# Minibinder substitutions against an arsenate reductase

The target is an arsenate reductase from unclassified candidate division Zixibacteria.

Target sequence: MINILFVCSGNSVRSQMAEGLGRAMSDGNCEIKSAGTMPIGVHPDTVACMKEIGIDISAQTSDLLSRSMLDWADYVITLCNSALIAFPVLSPRTRHIHWDIPNPDRDYDTVEERRDGFANVRNMIKEKIQNLFEEII

Starting minibinder sequence: QSPRERVEETMEELIRAIIKSRGRFSDDVFKKLFKFFMALEEAKLSREEIEKIFESLLDRVGKELPPYFMEQLRKVLKAMVDEIIEEQ

A model of the two together, with the target as the first chain:
């Protein structure tokens, strides 16, 4: 069992997508959590974006990153540069991987463009997780 | 630079980032929030002083921003003051 912790600043969009995708794709090999350095709640557009591919994250929560989560994790994966500011020291046994994923929560001209922006980021994260699981599982 | 001067500087930077993002939690907004939080913590202010600073910040970013953003910003600021005071 491999313990994976996804971290963003807000734990609202990117790390929520990663938790949902990671859990769906793990096939029982990984335990998945996510957290934020400044949690702001799961964004409704994240929930809608994941639902479009049949992944229900409505029960996922936005949680403050804790020492117990860091101690639990075999892999800590940060998804944005802002999460690296004052990032805590990890145990020597813990692997830290950083993915610089664009933030889809920005101003768009239309609802459709916003949906596409969120979907593009979700698909980037899915590819990153596929590659990760091919290497560690 | 004094701790109180750093609070003012980081608040100004945060306000500009929020306005530039048009009320989104961009990565720059998160970065500026964290710098503001560190400055507040270093300044050893009372709860009342911090809350006045937050009221000034909220007034200056204005009312035209998305309601969802303002809701979440208020929650973040409340969590900040609670954390800062508890650690004092």

All structures and outcomes here reflect how a structure prediction model saw the interface, and none was measured in a lab.

## Round 1: S26Y

S26Y was predicted to weaken binding greatly. Ser26, in a binder loop, had only grazed the target's Asn103, and with tyrosine there the model could not place the binder with confidence. The loop may lack room for an aromatic ring so near the target. The starting design remained the parent sequence.

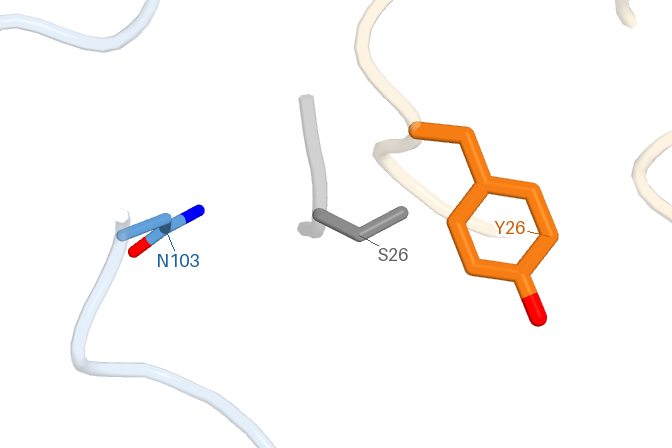
S26Y beside the target's Asn103, with the old side chain in gray, the new one in orange and target residues in blue. Only one of the repeated predictions is pictured each time, with dashes for its possible hydrogen bonds; the text counts only contacts that most of the models share.

## Round 2: L33Y

L33Y came out far behind in the prediction and was dropped. Leu33, on the binder's helix 2, had rested against the target's Met38, a natural pairing of two nonpolar side chains. The variant had no reliable docked arrangement, perhaps because tyrosine's rigid ring and polar hydroxyl fitted this spot poorly.

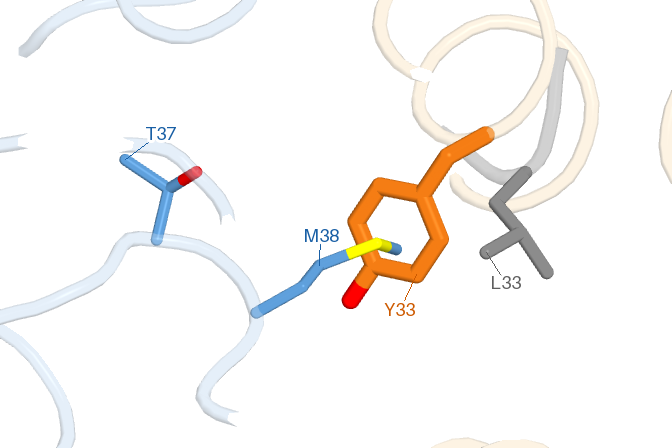
L33Y, overlaid on the earlier design's pose, with the target's Thr37 and Met38.

## Round 3: F25Y

With F25Y, predicted affinity decreased sharply. The binder's loop residue Phe25 had lain against the target's Ile40 and made a backbone hydrogen bond to its Asn103. Tyrosine adds only a hydroxyl, yet the complex became uncertain. Burying that group without a partner would be costly, which is one possible explanation. Phe25 stayed.

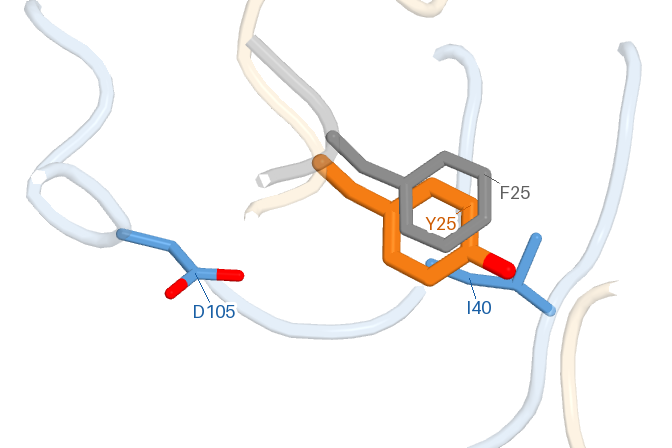
F25Y with the target's Ile40 and Asp105.

## Round 4: A79N

A79N was predicted to strengthen binding. Neither alanine nor asparagine at this position on the binder's helix 4 touched the target consistently, so the contacts did not explain the gain. The variant became the parent sequence.

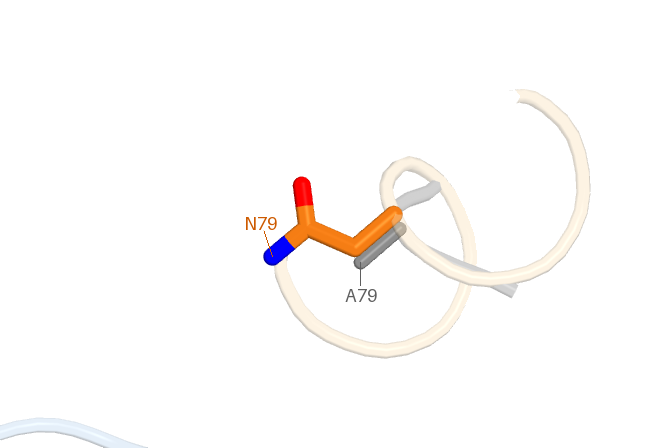
A79N, with no target residue near enough to be drawn.

## Round 5: R22K

R22K left predicted affinity about the same. Arg22, in a binder loop, had leaned on the target's Asp107 and formed a salt bridge with it. Lysine lost the packing but kept the salt bridge, suggesting that either positive side chain could serve. The parent sequence kept arginine.

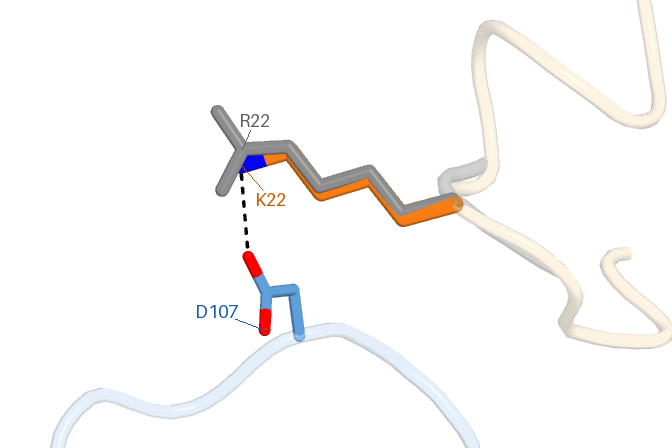
R22K beside the target's Asp107.

## Round 6: F34Y

F34Y was predicted to be harmless, though no improvement. Phe34, on the binder's helix 2, had sat against the target's Met38, Ile85 and Ala86, and tyrosine reached the same residues. This position apparently had room for a hydroxyl but gained nothing from it. The substitution was not carried forward.

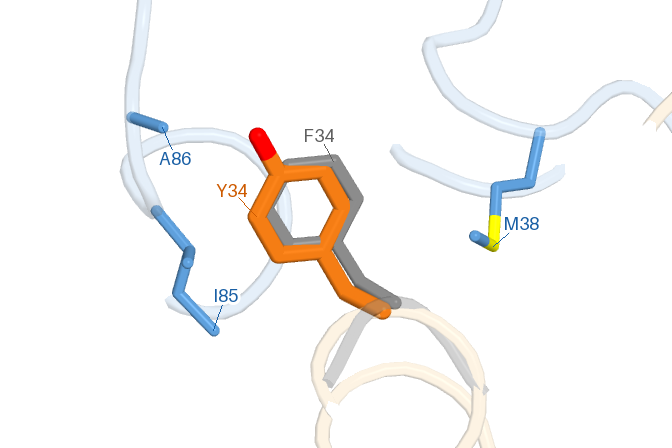
F34Y with the target's Met38, Ile85 and Ala86.

## Round 7: F25Y

F25Y, now on the parent sequence containing Asn79, was much less likely to bind, by the model. The binder's Phe25 had still been packing on the target's Ile40 and hydrogen bonding through the backbone to Asn103, and tyrosine again left no dependable pose. The repeat supported a preference for the unmodified ring, which was retained.

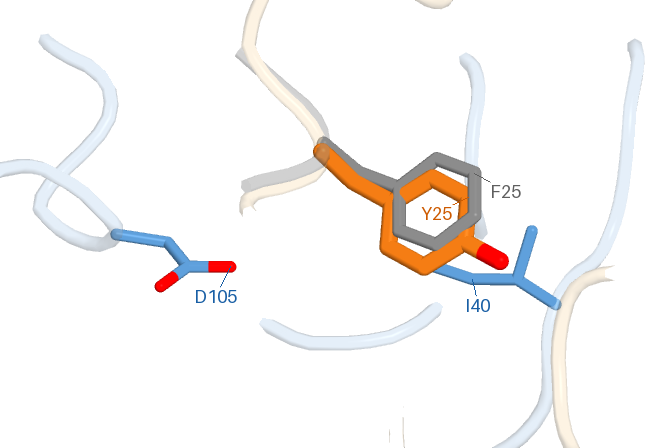
F25Y near the target's Ile40 and Asp105.

## Round 8: F34A

F34A came out far ahead in the prediction. Of the target residues that the binder's Phe34 had touched (Met38, Ile85 and Ala86), alanine kept only Ile85, but contacts appeared elsewhere. The binder's Asp27 settled against the target's Asn103, the binder's own Met38 met the target's Ala86, and the binder's Tyr68 formed a hydrogen bond to the backbone of the target's Ile40. Meanwhile, Phe25 lost its backbone hydrogen bond to the target's Asn103.

A plausible reading is that either aromatic ring at position 34 had propped the binder in a less favorable position, and a small side chain let the surrounding surfaces fit together. F34A joined A79N in the parent sequence.

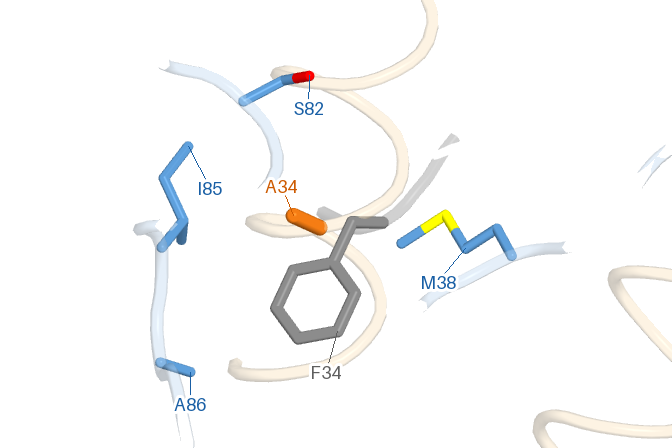
F34A with the target's Met38, Ser82, Ile85 and Ala86.

## Round 9: L33F

L33F was predicted to be harmful. Like leucine, phenylalanine on the binder's helix 2 contacted the target's Met38. However, on helix 4, Tyr68 lost its hydrogen bond to the backbone of the target's Ile40, and Val76 lost contact with the target's Met38. Since tyrosine had also fared poorly at position 33, ring bulk seemed a likelier problem than the hydroxyl alone. Leucine was kept.

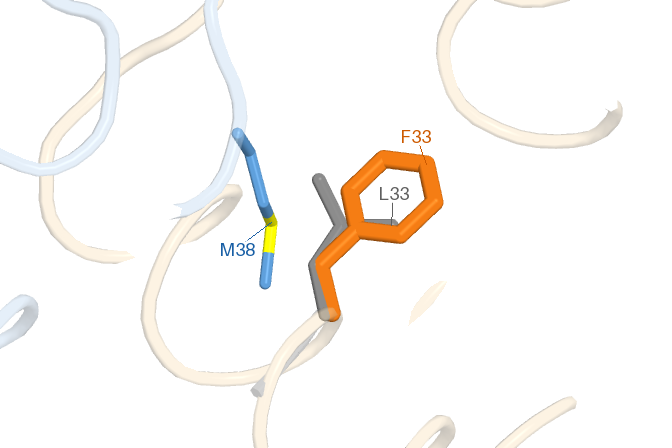
L33F beside the target's Met38.

## Round 10: A34G

Predicted affinity decreased with A34G. The methyl group of the binder's Ala34 had pressed against the target's Ile85, whereas glycine only brushed Ile85 and Met38. Glycine also tends to destabilize helices. The position thus seemed to suit a side chain small enough to avoid crowding but still able to make a nonpolar contact, and alanine stayed.

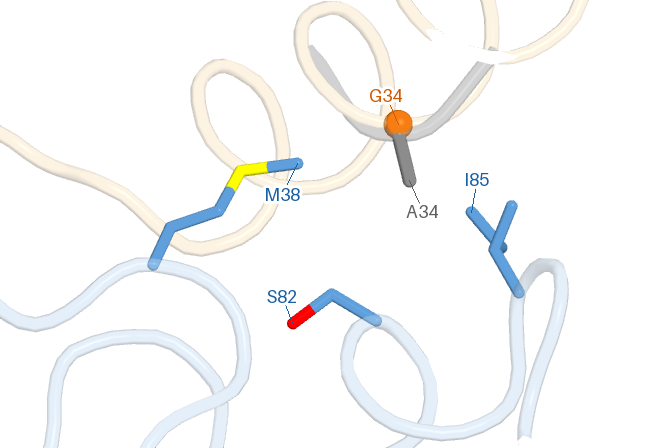
A34G with the target's Met38, Ser82 and Ile85.

## Round 11: F37Q

F37Q made the design more likely to bind, by the model. Phe37, on the binder's helix 2, had made no consistent contact with the target, and glutamine only just reached the target's Met38. Exchanging a bulky nonpolar ring for a flexible polar side chain may have suited the edge of the interface, but so faint a contact does not establish the cause. F37Q was added to the parent sequence.

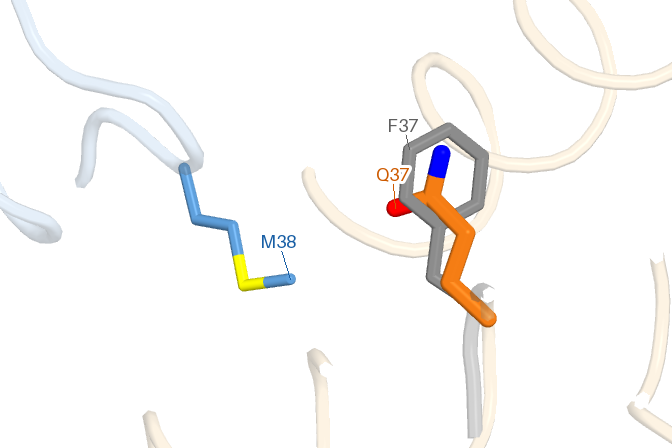
F37Q near the target's Met38.

## Round 12: Q72K

Q72K came out about level in the prediction. Gln72, on the binder's helix 4, had lain along the target's Ile40. Lysine preserved that packing and added a hydrogen bond to the Ile40 backbone, while the binder's Tyr68 lost its own bond to that backbone. One donor appeared to have replaced another for no net gain, and the parent sequence was unchanged.

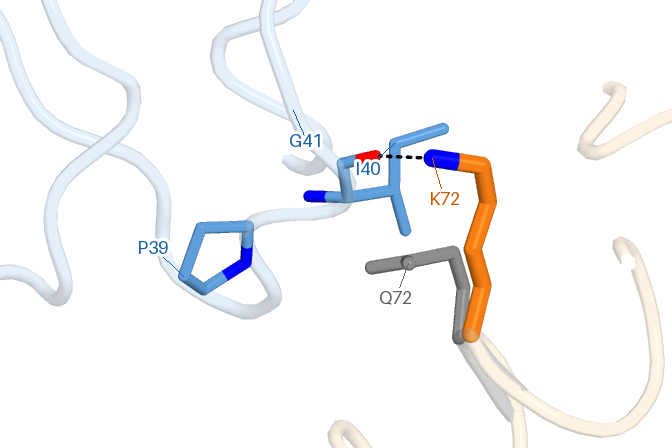
Q72K with the target's Pro39, Ile40 and Gly41.

## Round 13: N79I

N79I was predicted to be very harmful. By this point the binder's Asn79, on helix 4, was resting against the target's Leu64. Isoleucine might seem a good partner for leucine, but the model found no convincing placement for the variant. Its branching close to the backbone, which both alanine and asparagine lack, may have been hard to accommodate. Asn79 was retained.

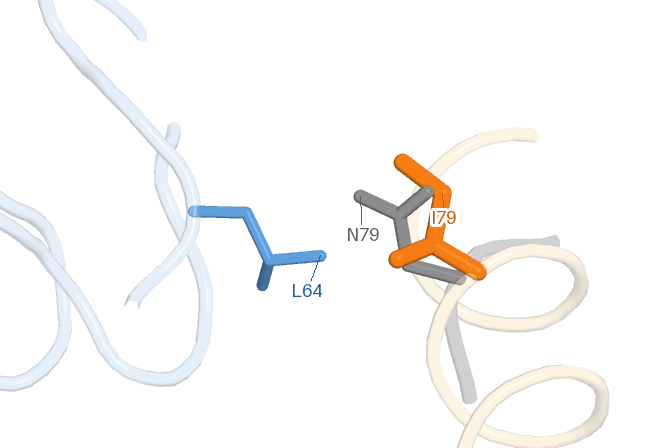
N79I, overlaid on the earlier design's pose, beside the target's Leu64.

## Round 14: E41K

E41K had little effect on predicted binding. The substitution reversed a charge on the binder's helix 2, but neither glutamate nor lysine made lasting contact with the target, which probably explains the indifference. It was not adopted.

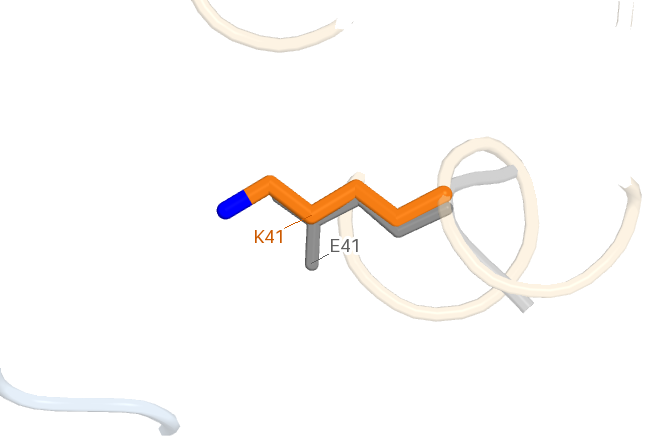
E41K, with no target residue within drawing range.

## Round 15: Q1S

Q1S was predicted to be neutral. The binder's N-terminal residue had no steady contact with the target as either glutamine or serine, so its identity seemed to matter little. The parent sequence kept Gln1.

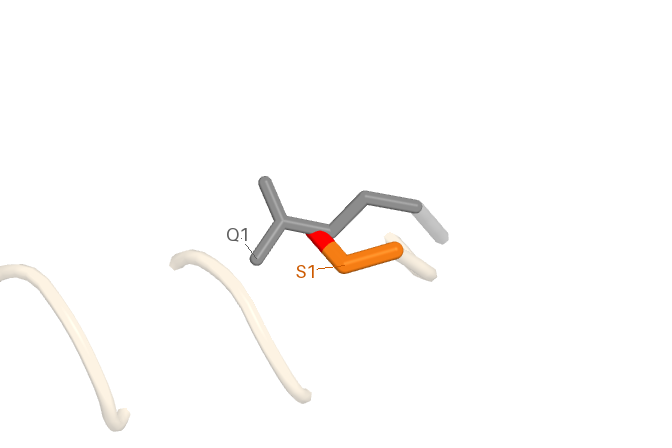
Q1S, with no target residue close enough to show.

## Round 16: E83I

Predicted affinity was essentially unchanged by E83I. Glu83, on the binder's helix 4, had skimmed the target's Leu64, and isoleucine packed against it more fully. The nonpolar pairing was chemically reasonable, but may have been too peripheral to matter. Glutamate stayed.

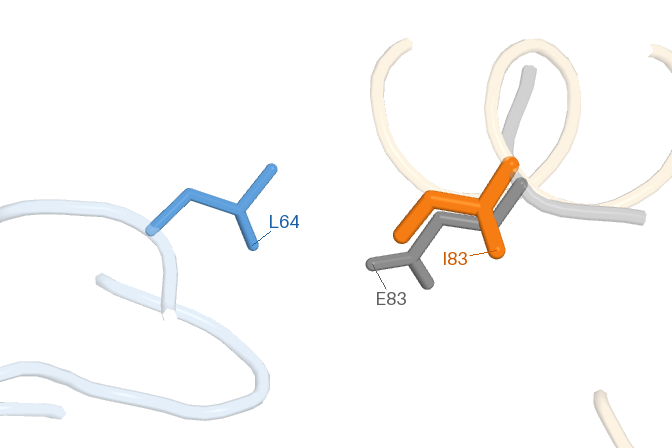
E83I beside the target's Leu64.

## Round 17: D27S

D27S was predicted to weaken binding severely. Asp27, on the binder's helix 2, had formed a salt bridge with the target's Arg14, and had both hydrogen bonded to and packed against Asn103. Serine, shorter and uncharged, made only glancing contact with the target's Ser82 and Asn103. The binder's Arg24 also stopped packing on the target's Asp105.

A salt bridge from the binder's Arg22 to the target's Asp107 and a contact from its Lys31 to the target's Ser82 appeared, but did not compensate. The carboxylate was probably an anchor for this part of the interface, and the substitution was discarded.

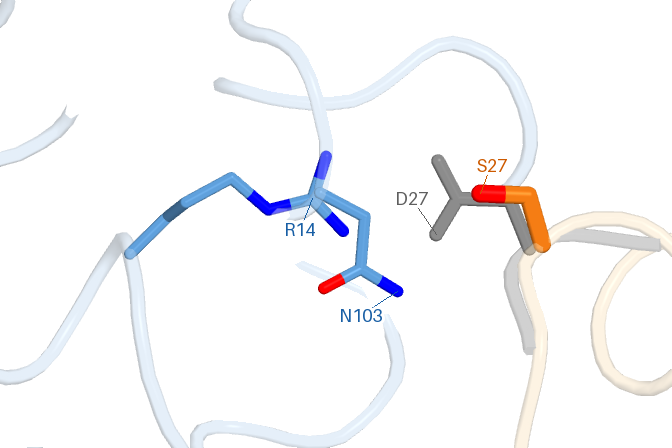
D27S with the target's Arg14 and Asn103.

## Final design: F34A+F37Q+A79N

The best design was the parent sequence from round 11. It came out far ahead of the starting design in the prediction, with a confidently modelled interface.

Final sequence: QSPRERVEETMEELIRAIIKSRGRFSDDVFKKLAKFQMALEEAKLSREEIEKIFESLLDRVGKELPPYFMEQLRKVLKNMVDEIIEEQ

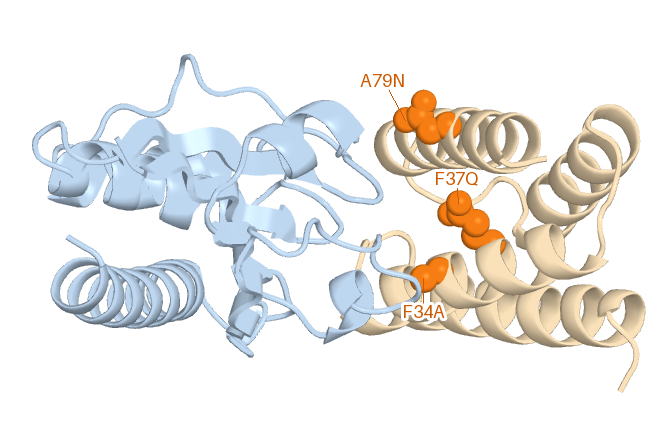
The whole final complex, with the target in pale blue, the binder in pale orange and the side chains that differ from the start as orange spheres.

## What the predictions favor against this target

The predictions favor nonpolar packing around the target's Met38, Ile40 and Ile85, with closely matched side chain sizes. The binder's Phe25 covered Ile40, Leu33 and Val76 met Met38, and Phe30 spanned both residues along with Ser9 and Gly10. Against Ile85, which the binder's Lys31 also touched, position 34 did best as alanine, ahead of both aromatic rings and glycine.

Among polar contacts, the predictions favor aspartate at binder position 27, facing the target's Arg14 and Asn103. The binder's Arg24 formed salt bridges with the target's Asp105 and Asp107, despite lying near the like-charged Arg114. The backbone of the target's Ile40 took a hydrogen bond from either Tyr68 or Lys72 of the binder, with similar outcomes. Arg24, Phe30, Lys31, Tyr68 and Val76 were never substituted, so their roles rest on modelled contacts alone.

At the margins, the model preferred glutamine at binder position 37 and asparagine at 79, for reasons that remained unclear, and was indifferent to the substitutions at 1, 22, 41 and 83. The predictions argue against tyrosine at 25 or 26, aromatic rings at 33, isoleucine at 79 and trading the charge at 27 for serine.